# Antibody Fv designs against holo-[acyl-carrier-protein] synthase

The target was holo-[acyl-carrier-protein] synthase from Neisseria meningitidis serogroup C / serotype 2a.

Target sequence: MIYGIGTDIVSLKRIIRLNKKFGQAFAGRILTPEELLEFPQAGKPVNYLAKRFAAKEAFAKAVGTGIRGAVSFRNIGIGHDALGKPEFFYGPALSKWLEEQGISRVSLSMSDEEDTVLAFVVAEK

Starting Fv: VH: QITLKESGPTLVKPTQTLTLTCTVSGFSLTSYAVNWIRQPPGKALEWLGVITRRGYAYYNAAFMSRLTITKDNSKNQVVLTMNNMDPVDTATYYCARQSRGRVNIYFDYWGQGTLVTVSS VL: DIQMTQSPSSLSASVGDRVTITCKASQDILYGVAWYQQKPGKAPKLLIYDASSRHTGVPDRFSGSGYGTDFTFTISSLQPEDIATYFCQQSYEVPPTFGQGTKLEIK

This is the structural model for those sequences.
């Protein structure tokens, strides 16, 4: 059964502006420790940030709380499975909270084009 | 069976460069990051740095001017290079596998370590 | 960097005793602590992660608890093979940092 859905669209220009405004603190606010160690030294650092920001915002919309309490940027991790499909990982507080809500699975799909990132999240009971 | 083993010289003179090799088995370096951690005699463990599954290296700021971590995925080897060694760098050096998919950073498997002494 | 302060520095107890070791973080790290066992001349072994989760194969007598800055590691009934140094690690931010360790001996 569907518990909720969430989407978020993020422009790279918005991420560039936030990154300039907050400097190094921006990445630290939206990335988990594991993600910080994966944060690209070259290539597309803004795209990496944009994908995580969009996915975590969409997650928060899907579970219905927004970013608050256990549903926080730092407790939501994004990785990829063996097929390269994006998937969520949770810090312990969020894992416990999801159990308490009866949320059994949360699925993620992402797409990007030029300067825009879309995340789509489905939470299931 | 997951194993990590450190190898290299056990005695280094001040100002010389230390090179240690971590040989891994039972997992792929393309699937897991490997960290270097040292323990000076009678002191707490110190994290030196990591090489990620994608081949990026990150270093503790206290050591980053002297450290290089590289790997060869096909040889299952991770290499630590530390320049300008000093007697205070005397320690047991460990390589450790980083846990994956946990949000936070843990070291689920460690090598036995190798003692490196820096003295004239 | 987050400092981890561990106490006591050494501890002597009898087989069957309940043993408690504490670790204090210099700032709020939520549940971001791990506990390791290190026997003399051996590699550290992960026992507890995320404050209270046991790593695979770790006996039930080992447990952890805590949140924020104050963390506790417990051995419910000490066994002879538990002679080791135990230390905590904050896993909350980079660089990960470690406590000084607690040397555990049996009377």
């Amino acid at each position: 059964m569907i518990y909720g859905i969430g989407t978020d669209i993020v422009s790279l220009k918005r991420i560039i502006r936030l990154n300039k405004k907050f400097g190094q603190a921006f990445a630290g606010r939206i990335l988990t420790p594991e993600e910080l160690l994966e944060f690209p030294q070259a290539g597309k650092p803004v795209n990496y940030l944009a994908k995580r920001f969009a996915a975590k915002e969409a997650f928060a919309k899907a579970v219905g709380t927004g970013i608050r309490g256990a549903v926080s940027f730092r407790n939501i991790g994004i990785g990829h499975d063996a097929l390269g499909k994006p998937e969520f990982f949770y810090g312990p507080a969020l894992s416990k909270w999801l159990e308490e809500q009866g949320i059994s699975r949360v699925s993620l799909s992402m797409s990007d084009e030029e300067d825009t990132v879309l995340a789509f999240v489905v939470a299931e009971k | 069976q997951i194993t990590l083993k450190e190898s290299g010289p056990t005695l280094v003179k001040p100002t010389q460069t230390l090179t240690l090799t971590c040989t891994v088995s039972g997992f792929s370096l393309t699937s897991y990051a490997v960290n270097w951690i040292r323990q000076p005699p009678g002191k707490a463990l110190e994290w030196l740095g990591v090489i990620t599954r994608r081949g990026y290296a990150y270093y503790n700021a206290a050591f980053m001017s002297r450290l290089t971590i590289t790997k060869d995925n096909s040889k299952n080897q991770v290499v630590l290079t530390m320049n300008n060694m000093d007697p205070v760098d005397t320690a047991t050096y460990y390589c450790a596998r980083q846990s994956r998919g946990r949000v936070n950073i843990y070291f689920d498997y460690w090598g036995q370590g190798t003692l490196v002494t820096v003295s004239s | 960097d987050i400092q981890m302060t561990q106490s006591p520095s050494s501890l002597s107890a009898s087989v069957g005793d309940r043993v408690t070791i504490t670790c204090k973080a210099s700032q709020d790290i939520l549940y971001g602590v791990a506990w390791y066992q290190q026997k003399p001349g051996k590699a550290p072994k992960l026992l507890i992660y995320d404050a209270s989760s046991r790593h695979t194969g770790v006996p039930d007598r080992f447990s952890g608890s805590g949140y924020g800055t104050d963390f506790t590691f417990t051995i419910s009934s000490l066994q002879p093979e538990d002679i080791a140094t135990y230390f905590c690690q904050q896993s909350y931010e980079v660089p990960p940092t470690f406590g000084q360790g607690t040397k555990l001996e049996i009377k």

Nothing here was measured at the bench: all structures and outcomes are computed predictions.

## CDR-L3 and CDR-H2 at target Arg74 and Gln41

The first variant carried L:Tyr92Asp (H: and L: mark the antibody's heavy and light chains, each numbered sequentially; unprefixed residues are the target's). The original CDR-L3 tyrosine rested against Arg74. With the mutation in place, predicted binding was weaker than for the starting design, which remained the baseline.

The aspartate formed a salt bridge with Arg74, but the heavy chain's contacts shifted. H:Val50 and H:Tyr58 let go of Leu37, and Gln41 traded its hydrogen bond to the H:Ala57 backbone for bonds to H:Thr52 and the H:Arg54 backbone. The charge pair apparently did not repay the lost packing.

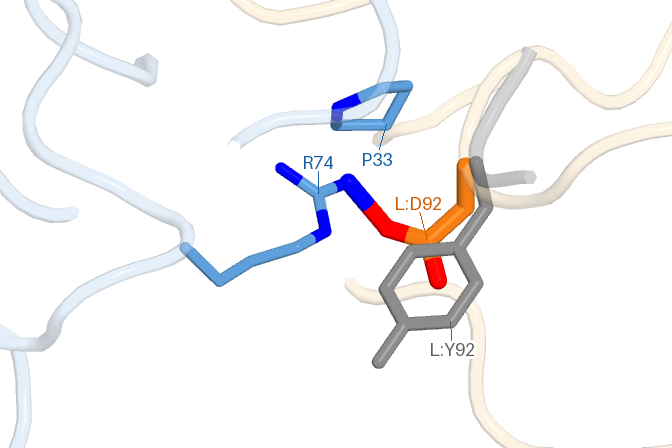
L:Tyr92Asp beside Pro33 and Arg74, with the old side chain in gray, the new one in orange and target residues in blue. Only one of the repeated predictions is pictured each time, with dashes for its possible hydrogen bonds; a bond that most other predictions lack is treated as absent in the text.

H:Arg54Tyr/H:Tyr58Ile altered CDR-H2. The arginine only grazed Glu38, whereas H:Tyr58 lay against Leu37 and Gln41 and hydrogen-bonded to the Phe39 backbone. Modelled binding with this pair worsened.

H:Tyr54 and H:Thr52 engaged Gln41, H:Ile58 met Leu37 and Pro40, and L:Tyr31 gained a hydrogen bond to Lys96. However, the bond to Phe39 disappeared, as did the one between H:Ala57 and Gln41. Those losses may have outweighed the gains, though neither mutation was tested alone.

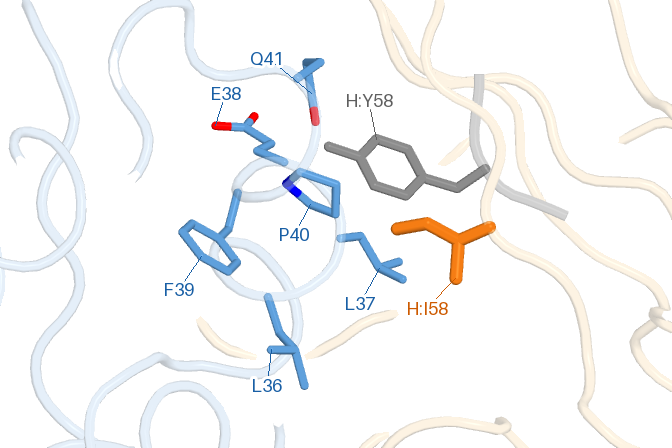
H:Tyr58Ile against the target stretch from Leu36 to Gln41.

## The loops around target Glu34 and Leu37

H:Arg102His replaced a CDR-H3 arginine that made only glancing contact with Glu34. With histidine installed, the Fv was predicted to be a far inferior binder. It could not be placed reliably on the target. So light a contact did not explain the drop, although losing a positive charge near a glutamate may have contributed.

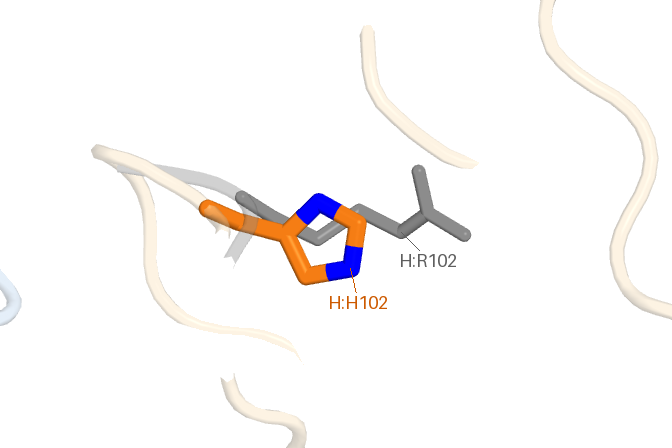
H:Arg102His, with no target residue near enough to be drawn.

H:Thr52Phe enlarged a CDR-H2 residue that just reached Leu37. Introducing it sharply decreased the computed affinity, and no dependable binding geometry emerged. A phenyl ring can suit a leucine neighbor, but this site probably lacked room for one.

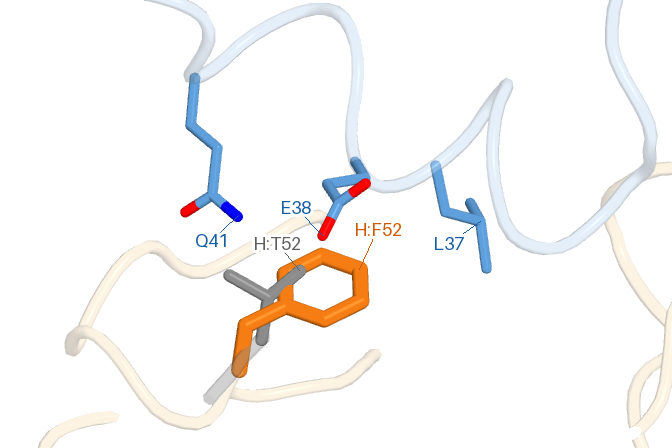
H:Thr52Phe near Leu37, Glu38 and Gln41.

H:Tyr58Ile/H:Ser99Ala/L:Ser52Ala changed the tyrosine spanning Leu37, Phe39 and Gln41, a CDR-H3 serine that brushed Glu34, and a CDR-L2 serine with no lasting target contact. With these in place, predicted binding was much weaker than for the baseline. The complex was too uncertain to read contacts from. Isoleucine cannot supply the tyrosine's hydrogen bond, but it had appeared in a milder setback earlier, so the accompanying mutations probably mattered too.

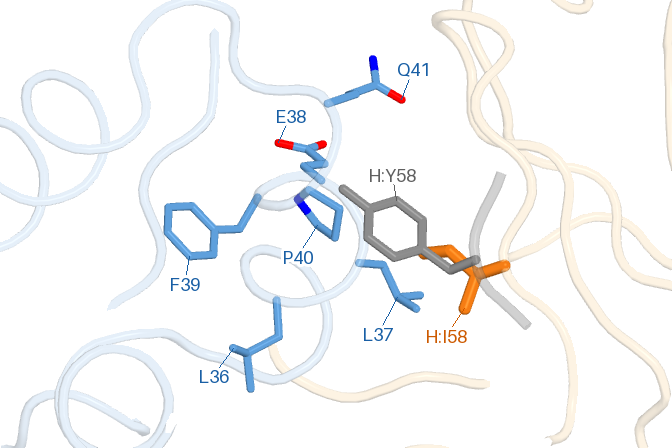
H:Tyr58Ile alongside Leu37, Phe39, Pro40 and Gln41.

In H:Val50Phe/H:Tyr56Ser/L:Tyr31Gly, the original CDR-H2 valine touched Leu37, H:Tyr56 covered Pro40 and Gln41, and L:Tyr31 of CDR-L1 leaned on Pro92 and Ala93. Modelled binding with this set worsened greatly, leaving no credible pose. Aromatic rings pack well on prolines, so removing them could have been costly, as could crowding Leu37. The effects could not be separated.

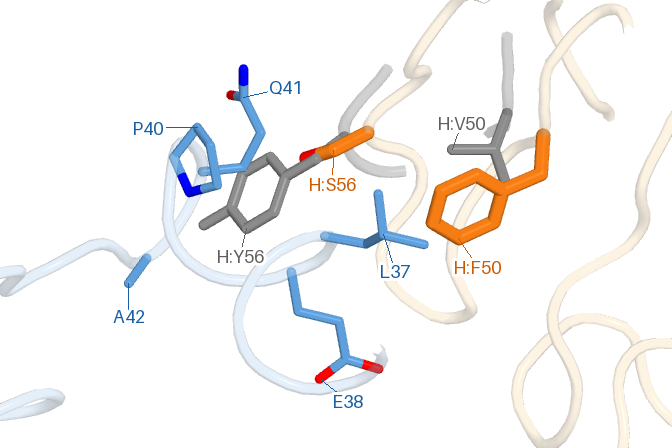
H:Tyr56Ser and H:Val50Phe with Leu37, Glu38, Pro40, Gln41 and Ala42.

H:Tyr58Phe/H:Asn104Gln removed the hydroxyl from the tyrosine bonded to Phe39 and lengthened a CDR-H3 residue that skimmed Pro33 and Arg74. With both installed, the Fv was a much poorer binder in the prediction, and its placement became uncertain. The missing hydrogen bond and a poor fit for the longer amide were both plausible causes.

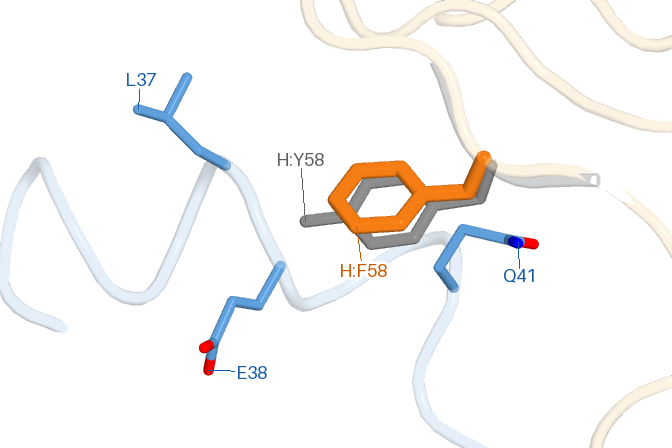
H:Tyr58Phe near Leu37, Glu38 and Gln41, with the old binder laid onto the new pose.

## The target strands and neighboring helices

H:Gly101Tyr/L:Tyr92Trp changed both CDR3 loops. The glycine had bonded to Glu34 through its backbone, and the light-chain tyrosine had rested on Arg74. Introducing the pair increased the predicted affinity, and this variant became the baseline.

H:Tyr101 kept the Glu34 bond, packed against Gly79 and Phe89 in the target's strands, and hydrogen-bonded to the His80 backbone. L:Trp92 still lay on Arg74 and also bonded to it through its own backbone. Extending the interface while preserving existing contacts probably helped, but neither mutation could be credited alone.

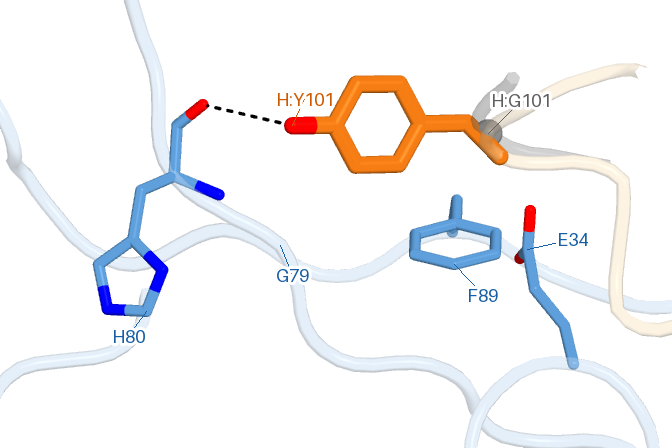
H:Gly101Tyr with Glu34, Gly79, His80 and Phe89.

H:Val50Met lengthened the CDR-H2 side chain that sat against Leu37. With methionine in place, computed binding was far weaker than for the new baseline, and no trustworthy complex was obtained. Methionine is also hydrophobic, so size or shape was the likelier problem. That reading agreed with the earlier variant containing H:Phe50.

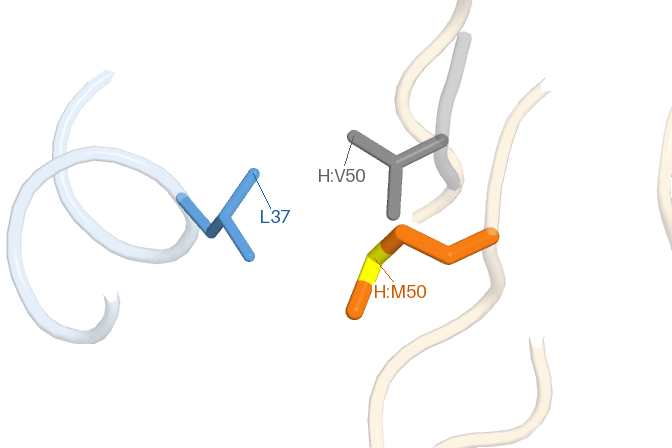
H:Val50Met next to Leu37.

H:Tyr101Ile put an aliphatic side chain in place of the ring that reached Gly79, His80 and Phe89. Predicted binding with isoleucine worsened severely, and the pose was unresolved. Because glycine had been tolerated here, losing the ring seemed an insufficient explanation. Isoleucine branches close to the backbone and may have distorted the loop where it bonded to Glu34.

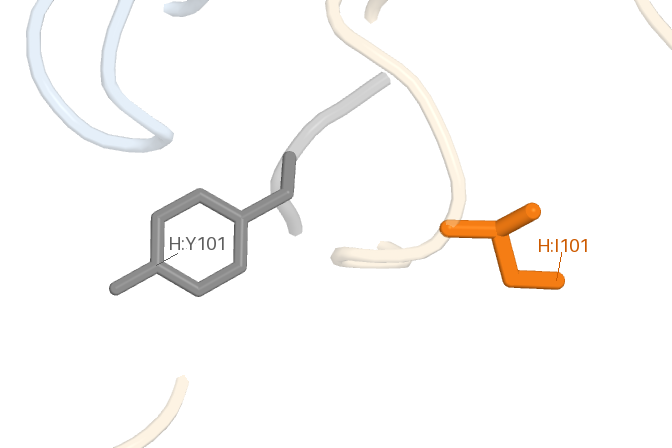
H:Tyr101Ile, with the old binder laid onto the new pose and no target residue close enough to draw.

H:Tyr101Gly/L:Trp92Thr removed both the ring on the target strands and the ring on Arg74. With these installed, the Fv was predicted to be a roughly equivalent binder, and the baseline kept H:Tyr101 and L:Trp92.

The backbone bonds from these positions to Glu34 and Arg74 survived. L:Glu93 gained a salt bridge with Arg74 and H:Trp47 reached Leu37, while H:Tyr56, H:Ala57 and H:Tyr58 lost contacts with Gln41. The gains may have offset the losses, and neither ring appeared indispensable.

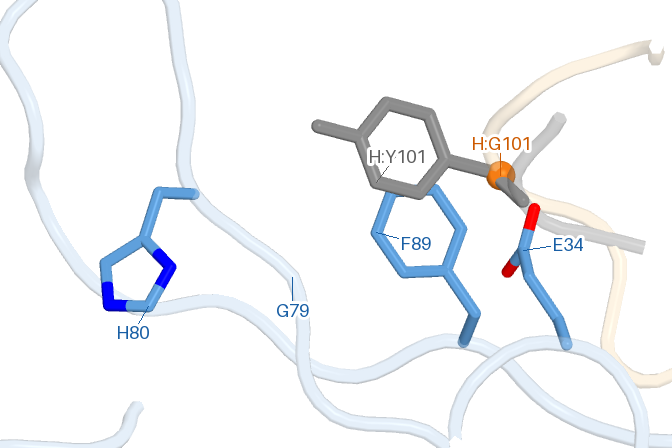
H:Tyr101Gly beside Glu34, Gly79, His80 and Phe89.

H:Arg53Asn/H:Val103Ile replaced the CDR-H2 arginine salt-bridged to Glu38 and a CDR-H3 valine nestled among Thr32, Asn75, Phe89, Tyr90 and Gly91. The valine also shared a main-chain hydrogen bond with Glu34. Introducing the pair greatly decreased the expected affinity and left the docking unsettled. Asparagine cannot form a salt bridge, and isoleucine may have overfilled the valine's niche; either could have been responsible.

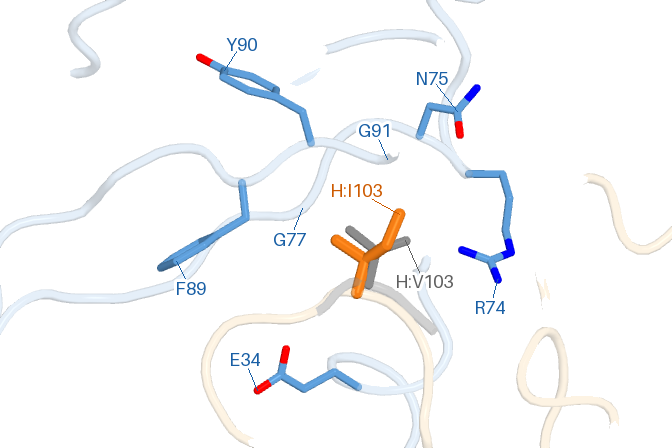
H:Val103Ile among Glu34, Asn75, Phe89, Tyr90 and Gly91.

H:Ala57Ser/H:Ile105Tyr changed a CDR-H2 alanine whose backbone bonded to Gln41 and a CDR-H3 isoleucine lying on Pro33 and Leu37. With both in place, modelled binding was much weaker than for the baseline, with no reliable contacts to inspect. Serine could in principle keep a backbone bond, which made tyrosine's bulk against the helix the likelier, though unproven, cause.

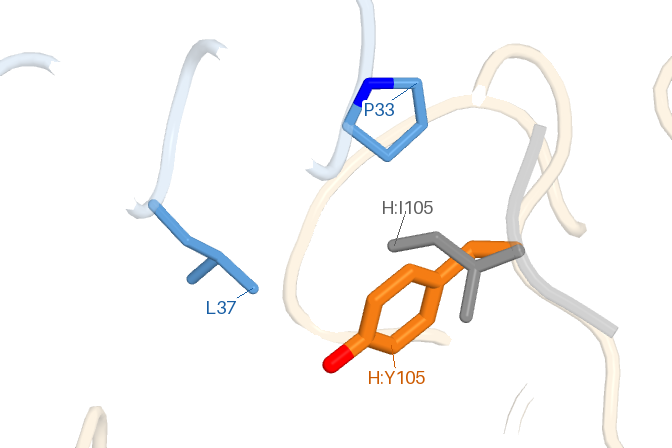
H:Ile105Tyr by Pro33 and Leu37, with the old binder laid onto the new pose.

## The flanks at target Phe39 to Ala42 and Arg74

H:Tyr58Ile/L:Trp92Glu exchanged the tyrosine on Leu37, Phe39 and Gln41 and the tryptophan on Arg74. Computed binding with this combination worsened markedly, and the Fv found no well-defined position. Both mutations echoed earlier setbacks, suggesting that an acid facing Arg74 could not make up for losing H:Tyr58.

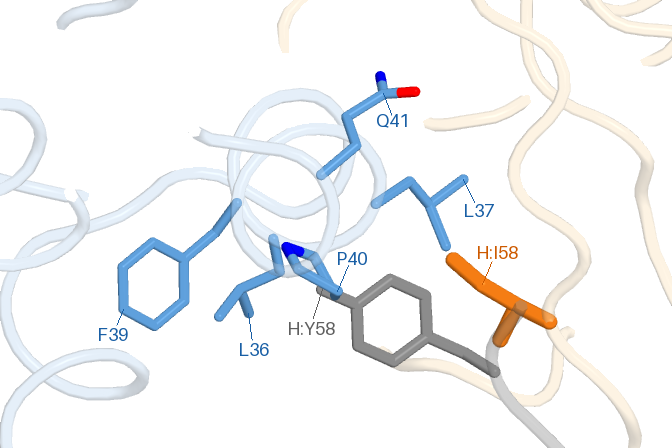
H:Tyr58Ile with Leu36, Leu37, Phe39, Pro40 and Gln41.

Next came H:Tyr56Ser/L:Trp92Gln/L:Glu93Gln. In the baseline, H:Tyr56 covered Pro40 and Gln41 and bonded to the Ala42 backbone, L:Trp92 held Arg74, and L:Glu93 lightly touched Pro33 and Arg74. With all three installed, the Fv was predicted to be a far inferior binder, without a convincing pose. Since L:Trp92 had been replaceable once, suspicion fell more on losing the H:Tyr56 ring or the L:Glu93 charge, though neither was isolated.

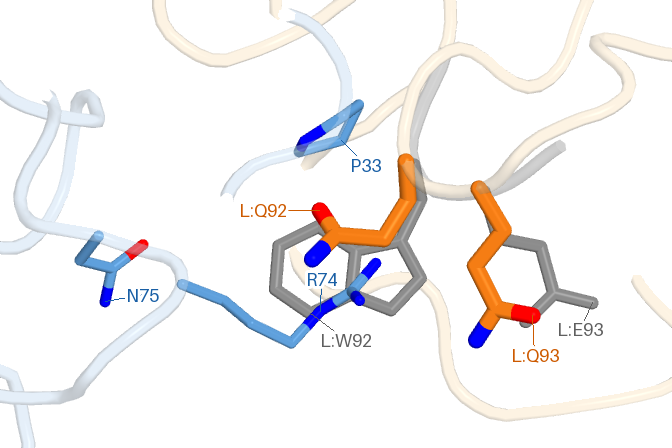
L:Trp92Gln and L:Glu93Gln near Pro33, Arg74 and Asn75.

H:Tyr58Lys/H:Tyr101Gly replaced the tyrosine bridging Leu37, Phe39 and Gln41 and the one on the target strands. Introducing these mutations steeply decreased the predicted affinity, and the complex could not be modelled with confidence. H:Gly101 had been tolerated in other settings, so the lysine was the stronger suspect: a flexible, charged chain is a poor substitute for a ring beside leucine.

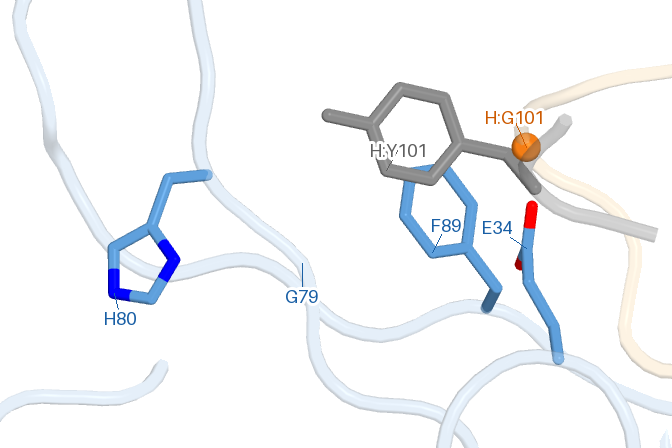
H:Tyr101Gly facing Glu34, Gly79, His80 and Phe89.

## The rim of the interface

H:Arg54Asn/L:Leu30Glu/L:Ser53Thr altered peripheral positions. The CDR-H2 arginine grazed Glu38 and Tyr48, the CDR-L1 leucine just reached Asn75, and the CDR-L2 serine had no consistent partner on the target. With these in place, predicted binding was far stronger than for the baseline, and all three were carried forward.

L:Glu30 hydrogen-bonded to Asn75, while H:Asn54 and L:Thr53 made no stable target contact. A carboxylate suits an asparagine amide better than leucine does, so the new bond was the most visible explanation, but its share of the gain was unknown.

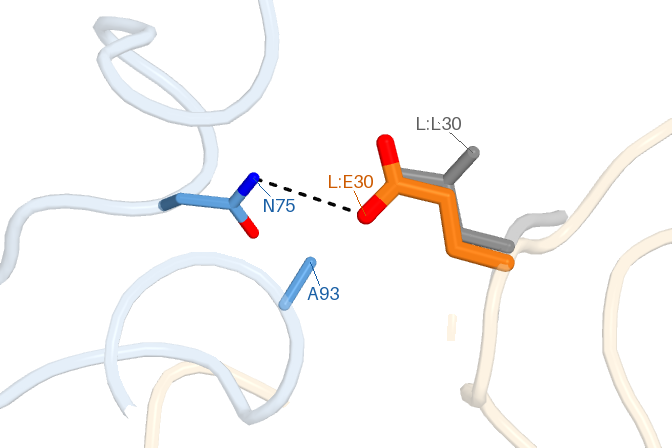
L:Leu30Glu with Asn75 and Ala93.

H:Tyr106Phe removed the hydroxyl from a CDR-H3 residue that had no persistent contact with the target. Modelled binding with phenylalanine improved slightly, and the mutation was kept. The new residue likewise did not engage the target, so the contacts offered no explanation.

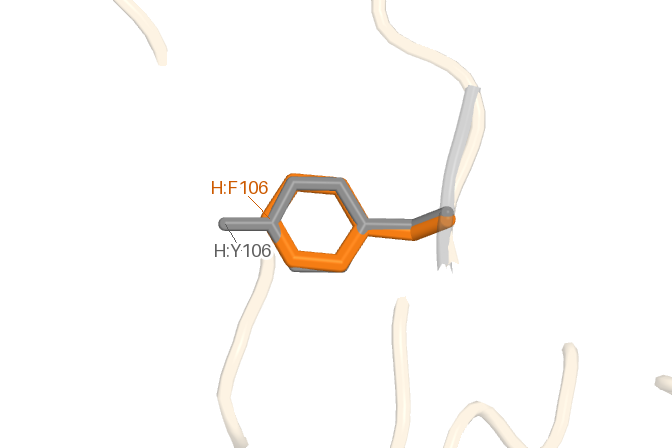
H:Tyr106Phe, with no target residue within drawing range.

## The whole interface

That last variant was the best overall, with a confidently modelled interface and predicted binding far better than at the start. It carried H:Arg54Asn/H:Gly101Tyr/H:Tyr106Phe and L:Leu30Glu/L:Ser53Thr/L:Tyr92Trp.

Final Fv: VH: QITLKESGPTLVKPTQTLTLTCTVSGFSLTSYAVNWIRQPPGKALEWLGVITRNGYAYYNAAFMSRLTITKDNSKNQVVLTMNNMDPVDTATYYCARQSRYRVNIFFDYWGQGTLVTVSS VL: DIQMTQSPSSLSASVGDRVTITCKASQDIEYGVAWYQQKPGKAPKLLIYDASTRHTGVPDRFSGSGYGTDFTFTISSLQPEDIATYFCQQSWEVPPTFGQGTKLEIK

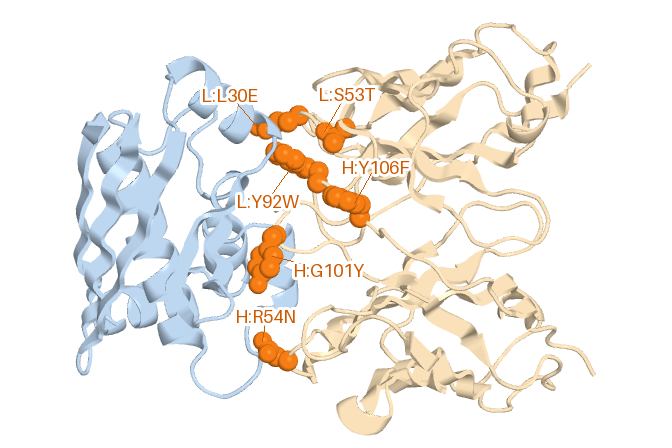
The final complex, with the target in pale blue, the binder in pale orange and side chains that differ from the start as orange spheres.

The predictions favored a close hydrophobic fit around target Leu37, supplied by H:Val50, H:Tyr58, H:Ile105 and L:Val94. CDR-H3 held Glu34 through the backbone of H:Tyr101, H:Arg102 and H:Val103, with the compact valine tucked against Thr32, Asn75, Tyr90 and Gly91. In CDR-H2, the favored designs kept the positive charge of H:Arg53 opposite Glu38, the H:Tyr56 ring on Pro40 and Gln41, and the H:Tyr58 hydrogen bond to the Phe39 backbone. Every variant that replaced H:Tyr58 fared worse, although each carried other mutations too.

The clear predicted gains came from combinations that extended this core. They included H:Tyr101 toward His80 and Phe89, L:Trp92 on Arg74, and a hydrogen-bond acceptor, L:Glu30, for Asn75. The small pair H:Gly101 and L:Thr92 did about as well as the two rings, so those positions allowed some choice.

The predictions argued against larger side chains in place of H:Val50 or H:Thr52, isoleucine in place of H:Tyr101, histidine in place of H:Arg102, and an acid at light-chain position 92. They also favored keeping H:Thr52 and H:Arg102, which looked marginal in the starting complex yet were each very sensitive to the one substitution tried.